How can a small helical protein grip a site where aromatic rings, positive charges and a glycine-rich loop lie close together? Rings offer nonpolar surface, charges need polar partners, and exposed backbone calls for well-placed hydrogen bonds. The anti-CBASS protein Acb1 poses this problem for a 63-residue minibinder. All structures and outcomes here are a prediction model's reading of the interface, with no laboratory measurement behind them.

Target sequence, possibly one domain of Acb1: MKFGYSKLMLDLGSASRIRKAAMKVIEGTEKEKDQAVLDVINIPATELHATLMYDKRNPDIIPDTNRASYKAKVTGVERLGTPGGNYYALVLLCESEGITKRHEELLEQGFKHSWPDLKIHVSLNYGDQVTVAYPIIKEAFEKGYLPTEVTLGAECWNECR

Starting binder: MTEEQRERYVRILERFEEEYGSDAASNMTEEEIEALAKENGVSDYPDFAEVYNEFAEDFFEPI

Backbone model:
């Protein structure tokens, strides 16, 4: 069995609050009637997550069992990558002492995260929709409509691609 | 973009990863990519972004 990719799945209640906050920004505006606006969050609610570990180099390390969920503070809205790339993503940035500690525990088990530091984030959109969704989600954050805290977990594991 | 310009842009990204780690480029925000381009005197950002996208092809949460 191969491992390396750990996700903390976003609580569905948290996902619902994020979507409602985005819809609140566009409520009563011309954007509300545009079909493109219906895809403000183009990742399905059941797939929203934060990556805890992504290690392509150590597929044979067997992680210890962990069933914890974590509260994470939503600290910002960013775009990762550049337009036109497969990697272009609109994300919520998060902070969590519990997630950071768990990540460090995984590093101590021998995992090597693919990135230099854990940047805790929940991707909401991939691809060209990022350009359309970013101003809406950013405004939701600036106006205080986004939840200040989300729940992430439990931890699940998959094989890296 | 010319082959020389493409090679220059690849070297900018390679130097960044030599300093910050072999997968560091794949975790950049859009603003960080723009700043790297500006710091290195890139005159054609769309061409740099194209090279970045090819360079960082397996970067984030696959699916």

Each candidate carries substitutions in the binder and is compared with the baseline, the best design up to that point.

Problem 1. What does S22G+D23E+F59N+E61D do to the starting design?

Solution. Predicted affinity increases, and this candidate becomes the baseline. In helix 2, the longer Glu23 reaches the target's Tyr54 and Ser114, while Gly22 makes little contact. Asn59 in helix 4 forms a backbone hydrogen bond to target Lys56. In the tail, Glu61 only grazes the target, but the shorter Asp61 hydrogen-bonds to its Tyr54 and forms a salt bridge with its Arg161. Better-matched side-chain lengths may explain the gain, though no substitution is tested alone.

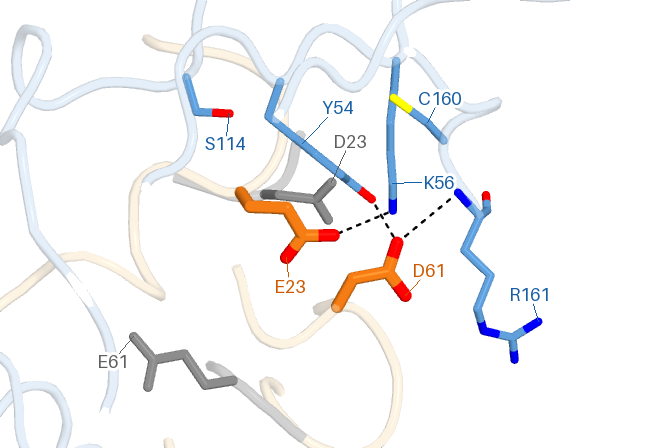
E61D and D23E near target Tyr54, Ser114 and Arg161, with old side chains gray, new ones orange and target residues blue. In every panel, a dashed line is a polar contact in that particular model; the text goes by what most predictions agree on, which may be fewer bonds.

Problem 2. How does G21T+A25L+E30K+I63H compare with the baseline?

Solution. It ranks far lower, and the model cannot place it reliably. In the baseline, Ile63 ends the tail against the target's Tyr5, Thr51 and Tyr54, a setting that may suit polar histidine poorly. Glu30 in helix 3 hydrogen-bonds to target Thr82, and lysine reverses its charge. Gly21 and Ala25 also gain bulk, so the cause is unresolved.

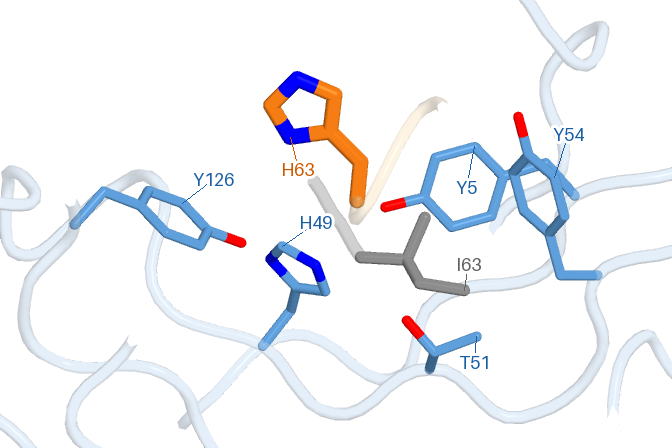
I63H beside target Tyr5, Thr51 and Tyr54.

Problem 3. What follows from A49L+P62R, in helix 4 and the tail?

Solution. Predicted affinity is lower, with no dependable binding geometry. Pro62 normally rests against the target's Tyr87 and Tyr126, and flexible, charged arginine may be a poor substitute for its compact ring. Ala49 only brushes target Thr82, so its contacts explain little.

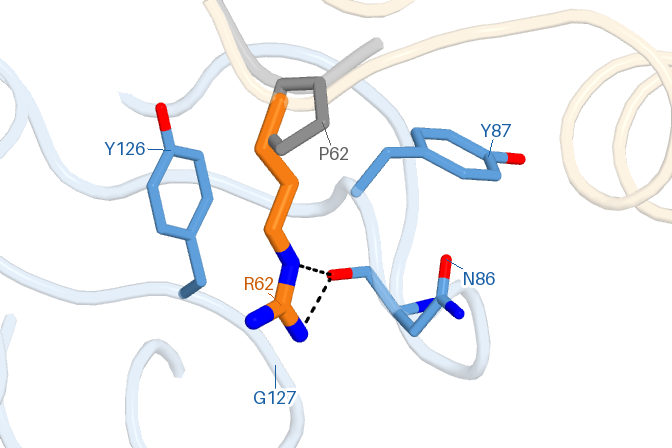
P62R near target Tyr87 and Tyr126.

Problem 4. How does the calculation treat A24M+M28D+E57K?

Solution. This candidate is disfavored. Ala24 in helix 2 lies against the target's Ser114 and Trp115, but Met24 finds no lasting partner. Lys57 in helix 4 loses the hydrogen bond that Glu57 makes to target Asn86. Asp28 keeps the loop's bond to target Gly81, which uses only backbone atoms. Contacts gained elsewhere apparently fail to compensate.

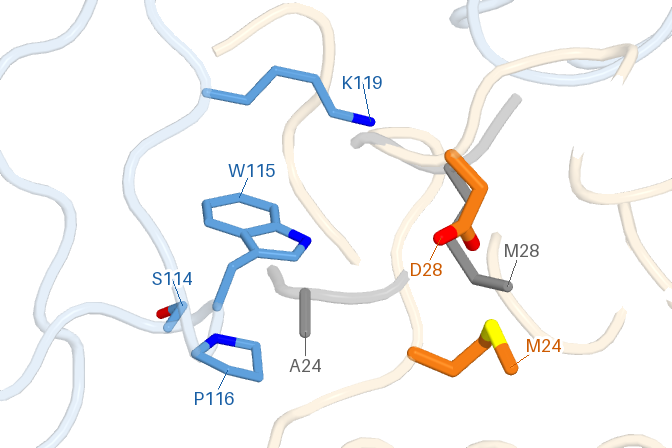
M28D and A24M with target Ser114, Trp115 and Lys119.

Problem 5. Where does G21F+A25Y+M28T+Y52T rank?

Solution. It ranks much lower, and its placement is uncertain. Gly21 and Ala25 sit at the fringe of the target's Ser114 and Trp115, respectively, where aromatic rings may not fit. Thr52 also removes a helix 4 ring that covers target Gly81 and Thr82, while Thr28 adds branching to the neighboring binder loop.

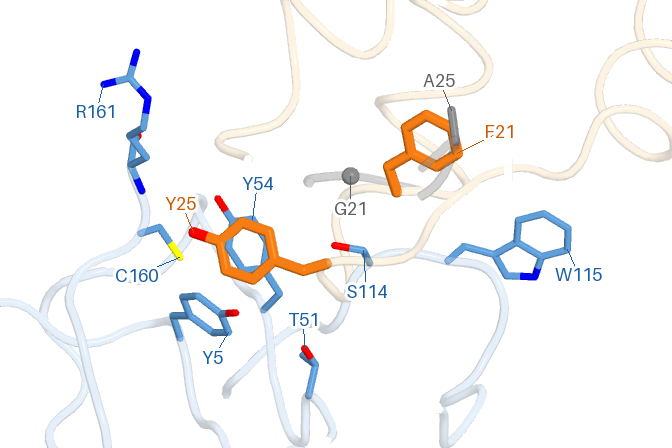
A25Y and G21F near target Tyr54, Ser114 and Trp115.

Problem 6. What is the effect of two smaller side chains, A49G+F60L?

Solution. Predicted affinity decreases sharply, and no trustworthy complex emerges. The contacts do not explain this, since Ala49 and Phe60 only skim the target's Thr82 and Tyr87, respectively. Glycine could destabilize helix 4, but that is an inference from general chemistry.

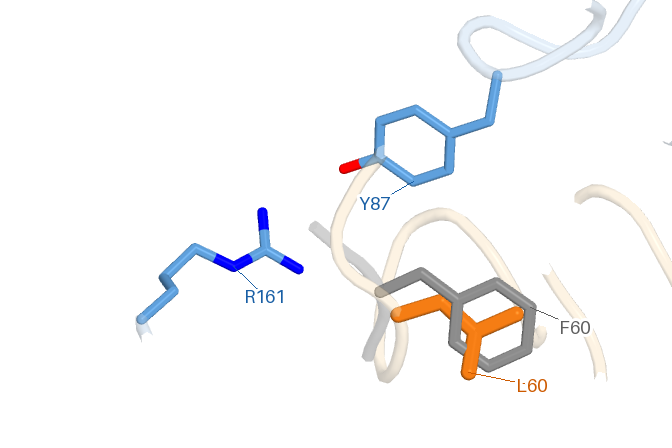
F60L near target Tyr87 and Arg161.

Problem 7. How does F16Y+E32L+F60Y+P62E fare?

Solution. Predicted affinity is essentially unchanged, so the baseline stays. The binder shifts and trades contacts. Tyr16 in helix 1 loses touch with target Trp115, and Leu32 in helix 3 gives up a salt bridge to target Lys119. In return, Tyr60 meets target Tyr87 and Glu62 forms a salt bridge with target Arg161. Proline is thus replaceable at 62, at least in this combination.

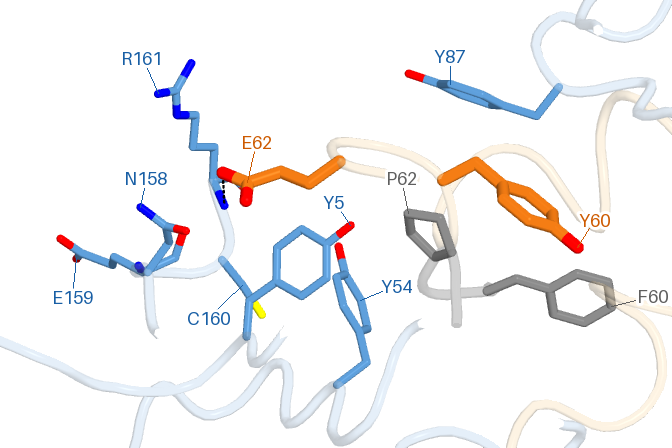
P62E and F60Y with target Tyr5, Tyr87 and Arg161.

Problem 8. What happens with the largely aromatic set E23Y+I33V+N53Y+E57F?

Solution. The candidate is expected to be a much weaker binder, and the model settles on no clear arrangement. In the baseline, Asn53 and Glu57 of helix 4 hydrogen-bond to the target's Pro83 backbone and Asn86. Bulky rings probably cannot reproduce these bonds. Glu23 is lost too, and Val33 shortens a side chain that leans on target Gly81.

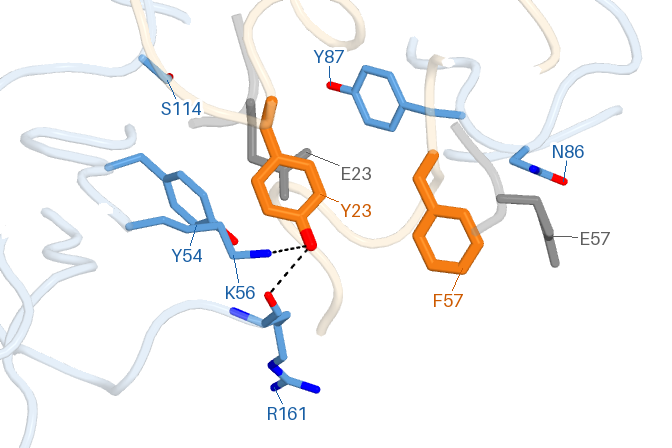
E23Y and E57F near target Tyr54, Asn86 and Ser114.

Problem 9. E30D+D61E preserves both charges. How does it rank?

Solution. It ranks far lower and cannot be positioned with confidence. Each side chain changes by just one methylene group. Asp30 may fall short of the target's Thr82, and Glu61 may fit poorly where aspartate engages target Tyr54 and Arg161. Either could be responsible, but charge alone is evidently not enough.

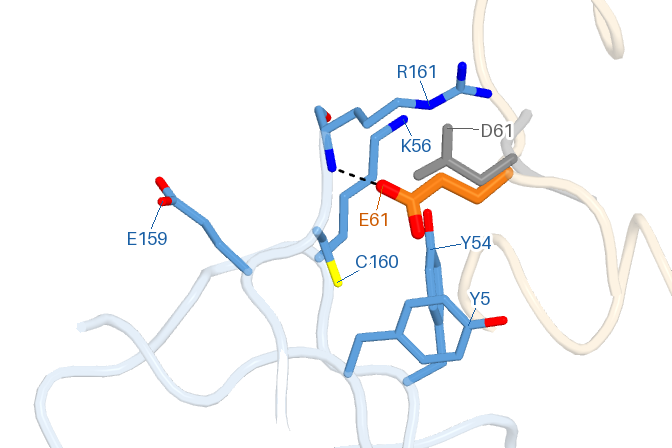
D61E beside target Tyr54, Lys56 and Arg161.

Problem 10. What does M28T+E30L+Y52T+P62L do?

Solution. The calculation strongly disfavors it and leaves its binding mode unresolved. Binder residues 28, 30 and 52 all meet the target's Gly81–Thr82 stretch in the baseline. Leu30 cannot form a side-chain hydrogen bond there, and Thr52 offers less surface. Leu62 also removes the rigid ring beside target Tyr87 and Tyr126, so both regions may suffer.

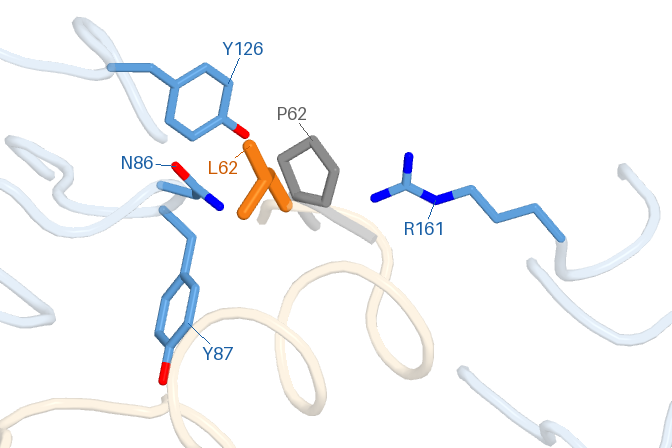
P62L near target Tyr87 and Tyr126.

Problem 11. How do the loop substitutions N27T+F60L perform?

Solution. Predicted affinity increases greatly, making this the new baseline. Thr27 keeps the backbone hydrogen bond to the target's Lys119 and adds contact with its Leu80, plausibly through threonine's methyl group. Leu60 gains a backbone bond to target Arg161, and Ile63 gains others to target His49 and Thr51, suggesting a better-seated tail. F60L also appears in candidate 6, so its value cannot be judged apart from its companion.

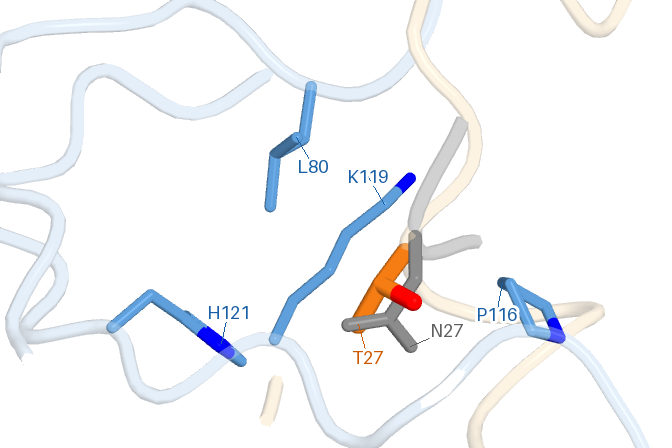
N27T beside target Leu80 and Lys119.

Problem 12. What is the outcome of Y20V+E30K+N53D+N59Q?

Solution. Predicted affinity is far lower, and the modelled placement is unreliable. Val20 removes a helix 1 ring that lies against the target's Trp115. Lys30 again replaces the glutamate bonded to target Thr82, Asp53 puts a charge beside target Gly85, and Gln59 lengthens a residue whose backbone binds target Lys56. Their separate effects are unknown.

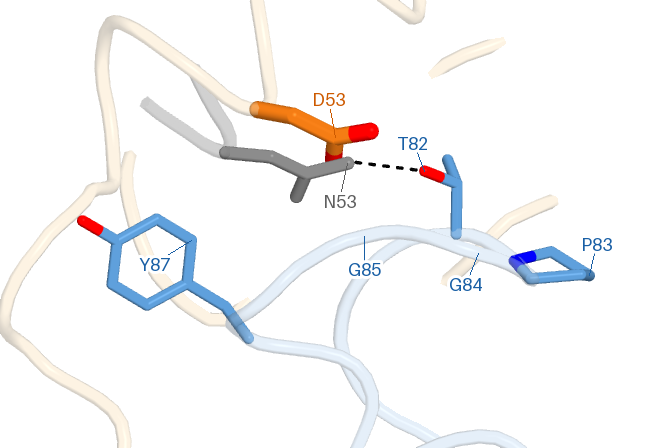
N53D near target Pro83, Gly84 and Gly85.

Problem 13. How does E23K+T27I+N59T compare?

Solution. It is expected to be a much weaker binder. Glu23 hydrogen-bonds to the target's His113, whereas Lys23 loses that bond and approaches target Lys56, where like charges probably repel. Ile27 touches target Trp115 and Lys119 instead of Leu80. Thr59 disengages, and nearby binder residues lose backbone bonds to target Tyr54 and Arg161.

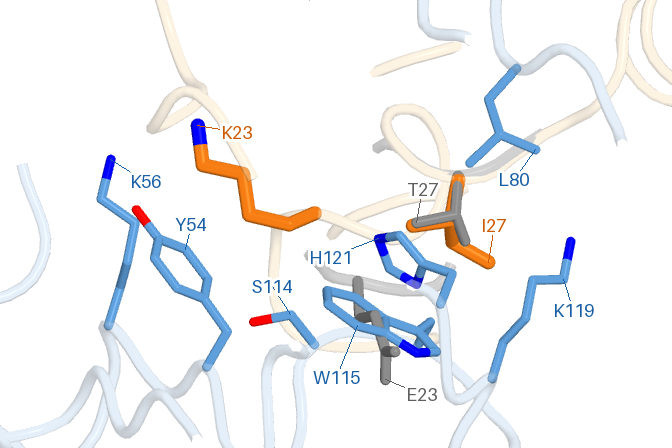
E23K and T27I with target Lys56, Leu80, Trp115 and Lys119.

Problem 14. Where does E18D+E19V+E30K+Y52T stand?

Solution. This candidate ranks far lower, with no credible docked structure. In helix 1, Glu18 binds the target's Arg57 through its backbone and Glu19 makes only faint contact, so their side chains offer no clear explanation. E30K and Y52T both recur from earlier disfavored candidates, which casts suspicion on changes facing target Gly81 and Thr82 without isolating either.

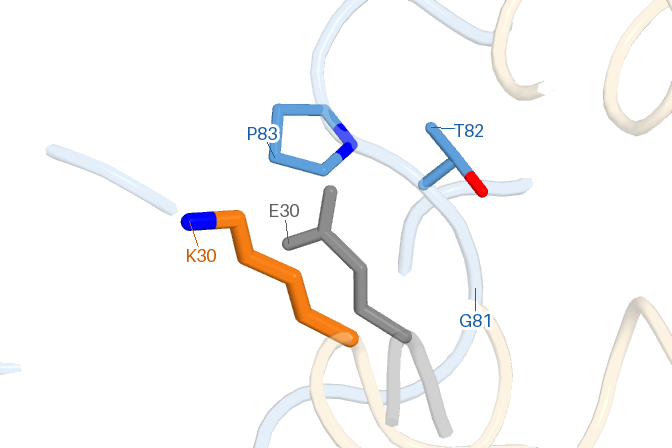
E30K beside target Gly81, Thr82 and Pro83.

Problem 15. What comes of the nonpolar set S26M+A56I+I63L?

Solution. Predicted affinity is higher, and the candidate becomes the baseline. Ser26 in helix 2 and Ala56 in helix 4 hardly reach the target, but Met26 and Ile56 both press against its Tyr87. Covering that ring is a plausible source of the gain. Leu63 retains the contacts with target Tyr5, Thr51 and Tyr54, while its backbone keeps target His121 and exchanges His49 and Thr51 for Ser123.

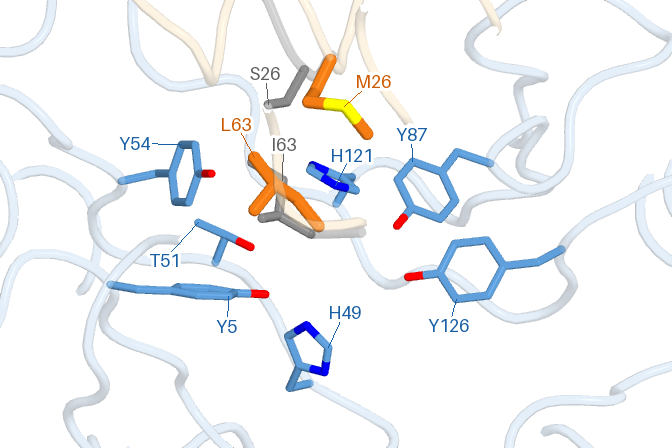
I63L and S26M with target Tyr5, Thr51, Tyr54 and Tyr87.

Problem 16. What does changing three glutamates, E23Q+E30A+E57D, do?

Solution. Predicted affinity decreases steeply. Gln23 loses the hydrogen bond to the target's His113, and Ala30 loses the bonds to its Gly81 and Thr82. The shorter Asp57 still binds target Asn86 but no longer contacts Tyr87 or Arg161. Both length and charge may matter at these positions.

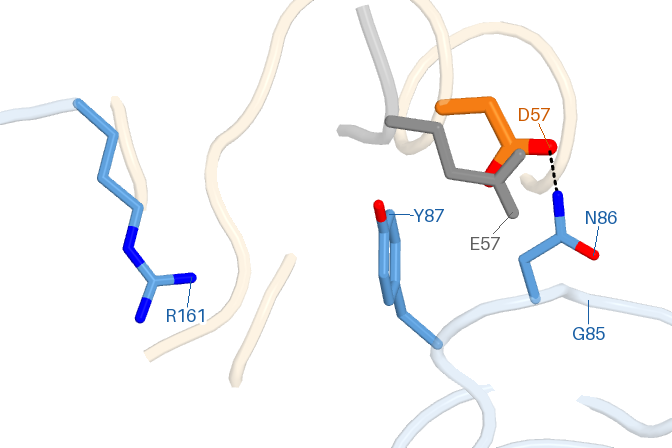
E57D near target Asn86, Tyr87 and Arg161.

Problem 17. How is M26W+M28K judged?

Solution. It is heavily disfavored by the calculation. Trp26 still meets the target's Tyr87, and Lys28 preserves the backbone bond to its Gly81. The losses lie elsewhere: binder Glu18, Tyr20 and Glu23 lose contacts with target Arg57, Trp115 and His113, respectively. The bulky indole may displace that side of the binder, though a role for lysine is not excluded.

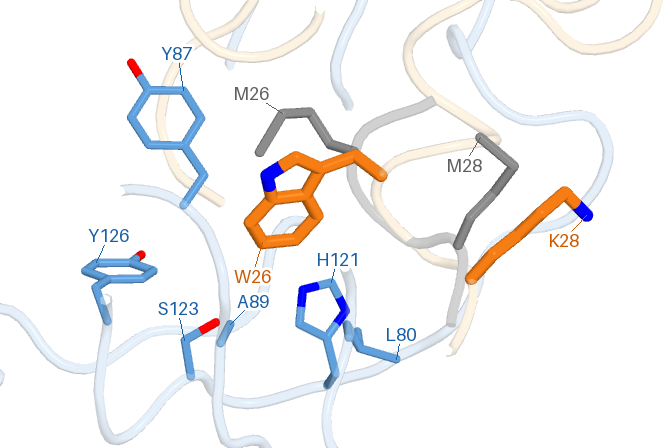
M26W and M28K with target Leu80, Tyr87 and His121.

Candidate 15 is the best design overall. It carries S22G+D23E+S26M+N27T+A56I+F59N+F60L+E61D+I63L, has a confidently modelled interface and ranks far higher than the starting binder.

Final binder: MTEEQRERYVRILERFEEEYGGEAAMTMTEEEIEALAKENGVSDYPDFAEVYNEFIEDNLDPL

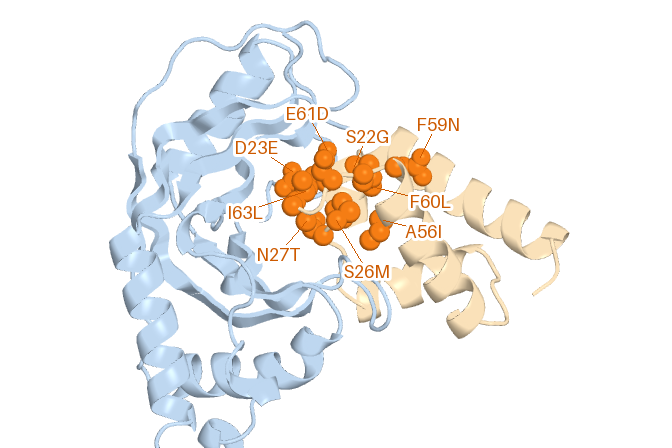
The final complex, with the target pale blue, the binder pale orange and the side chains that differ from the start as orange spheres.

Because substitutions always come in groups, the preferences for individual positions are inferences. The predictions favor a binder tail with Asp61 against the target's Tyr54 and Arg161, Pro62 against its Tyr87 and Tyr126, and a branched nonpolar residue at 63 against its Tyr5, Thr51 and Tyr54. They also favor medium-sized nonpolar side chains at binder positions 26 and 56 around target Tyr87, threonine at 27 beside target Leu80, and tyrosines at 20 and 52 against target Trp115 and Thr82.

The favored polar anchors are binder Glu23, Glu30 and Glu57, which hydrogen-bond to target His113, Thr82 and Asn86, respectively. Backbone bonds from binder residues 27, 28, 30 and 57–63 support them. The predictions advise against replacing these glutamates, lengthening Asp61, placing a positive charge near target Lys56, or adding bulk at binder positions 21, 24 and 25. Every candidate that alters Glu30 ranks far lower, making it the residue to treat most cautiously.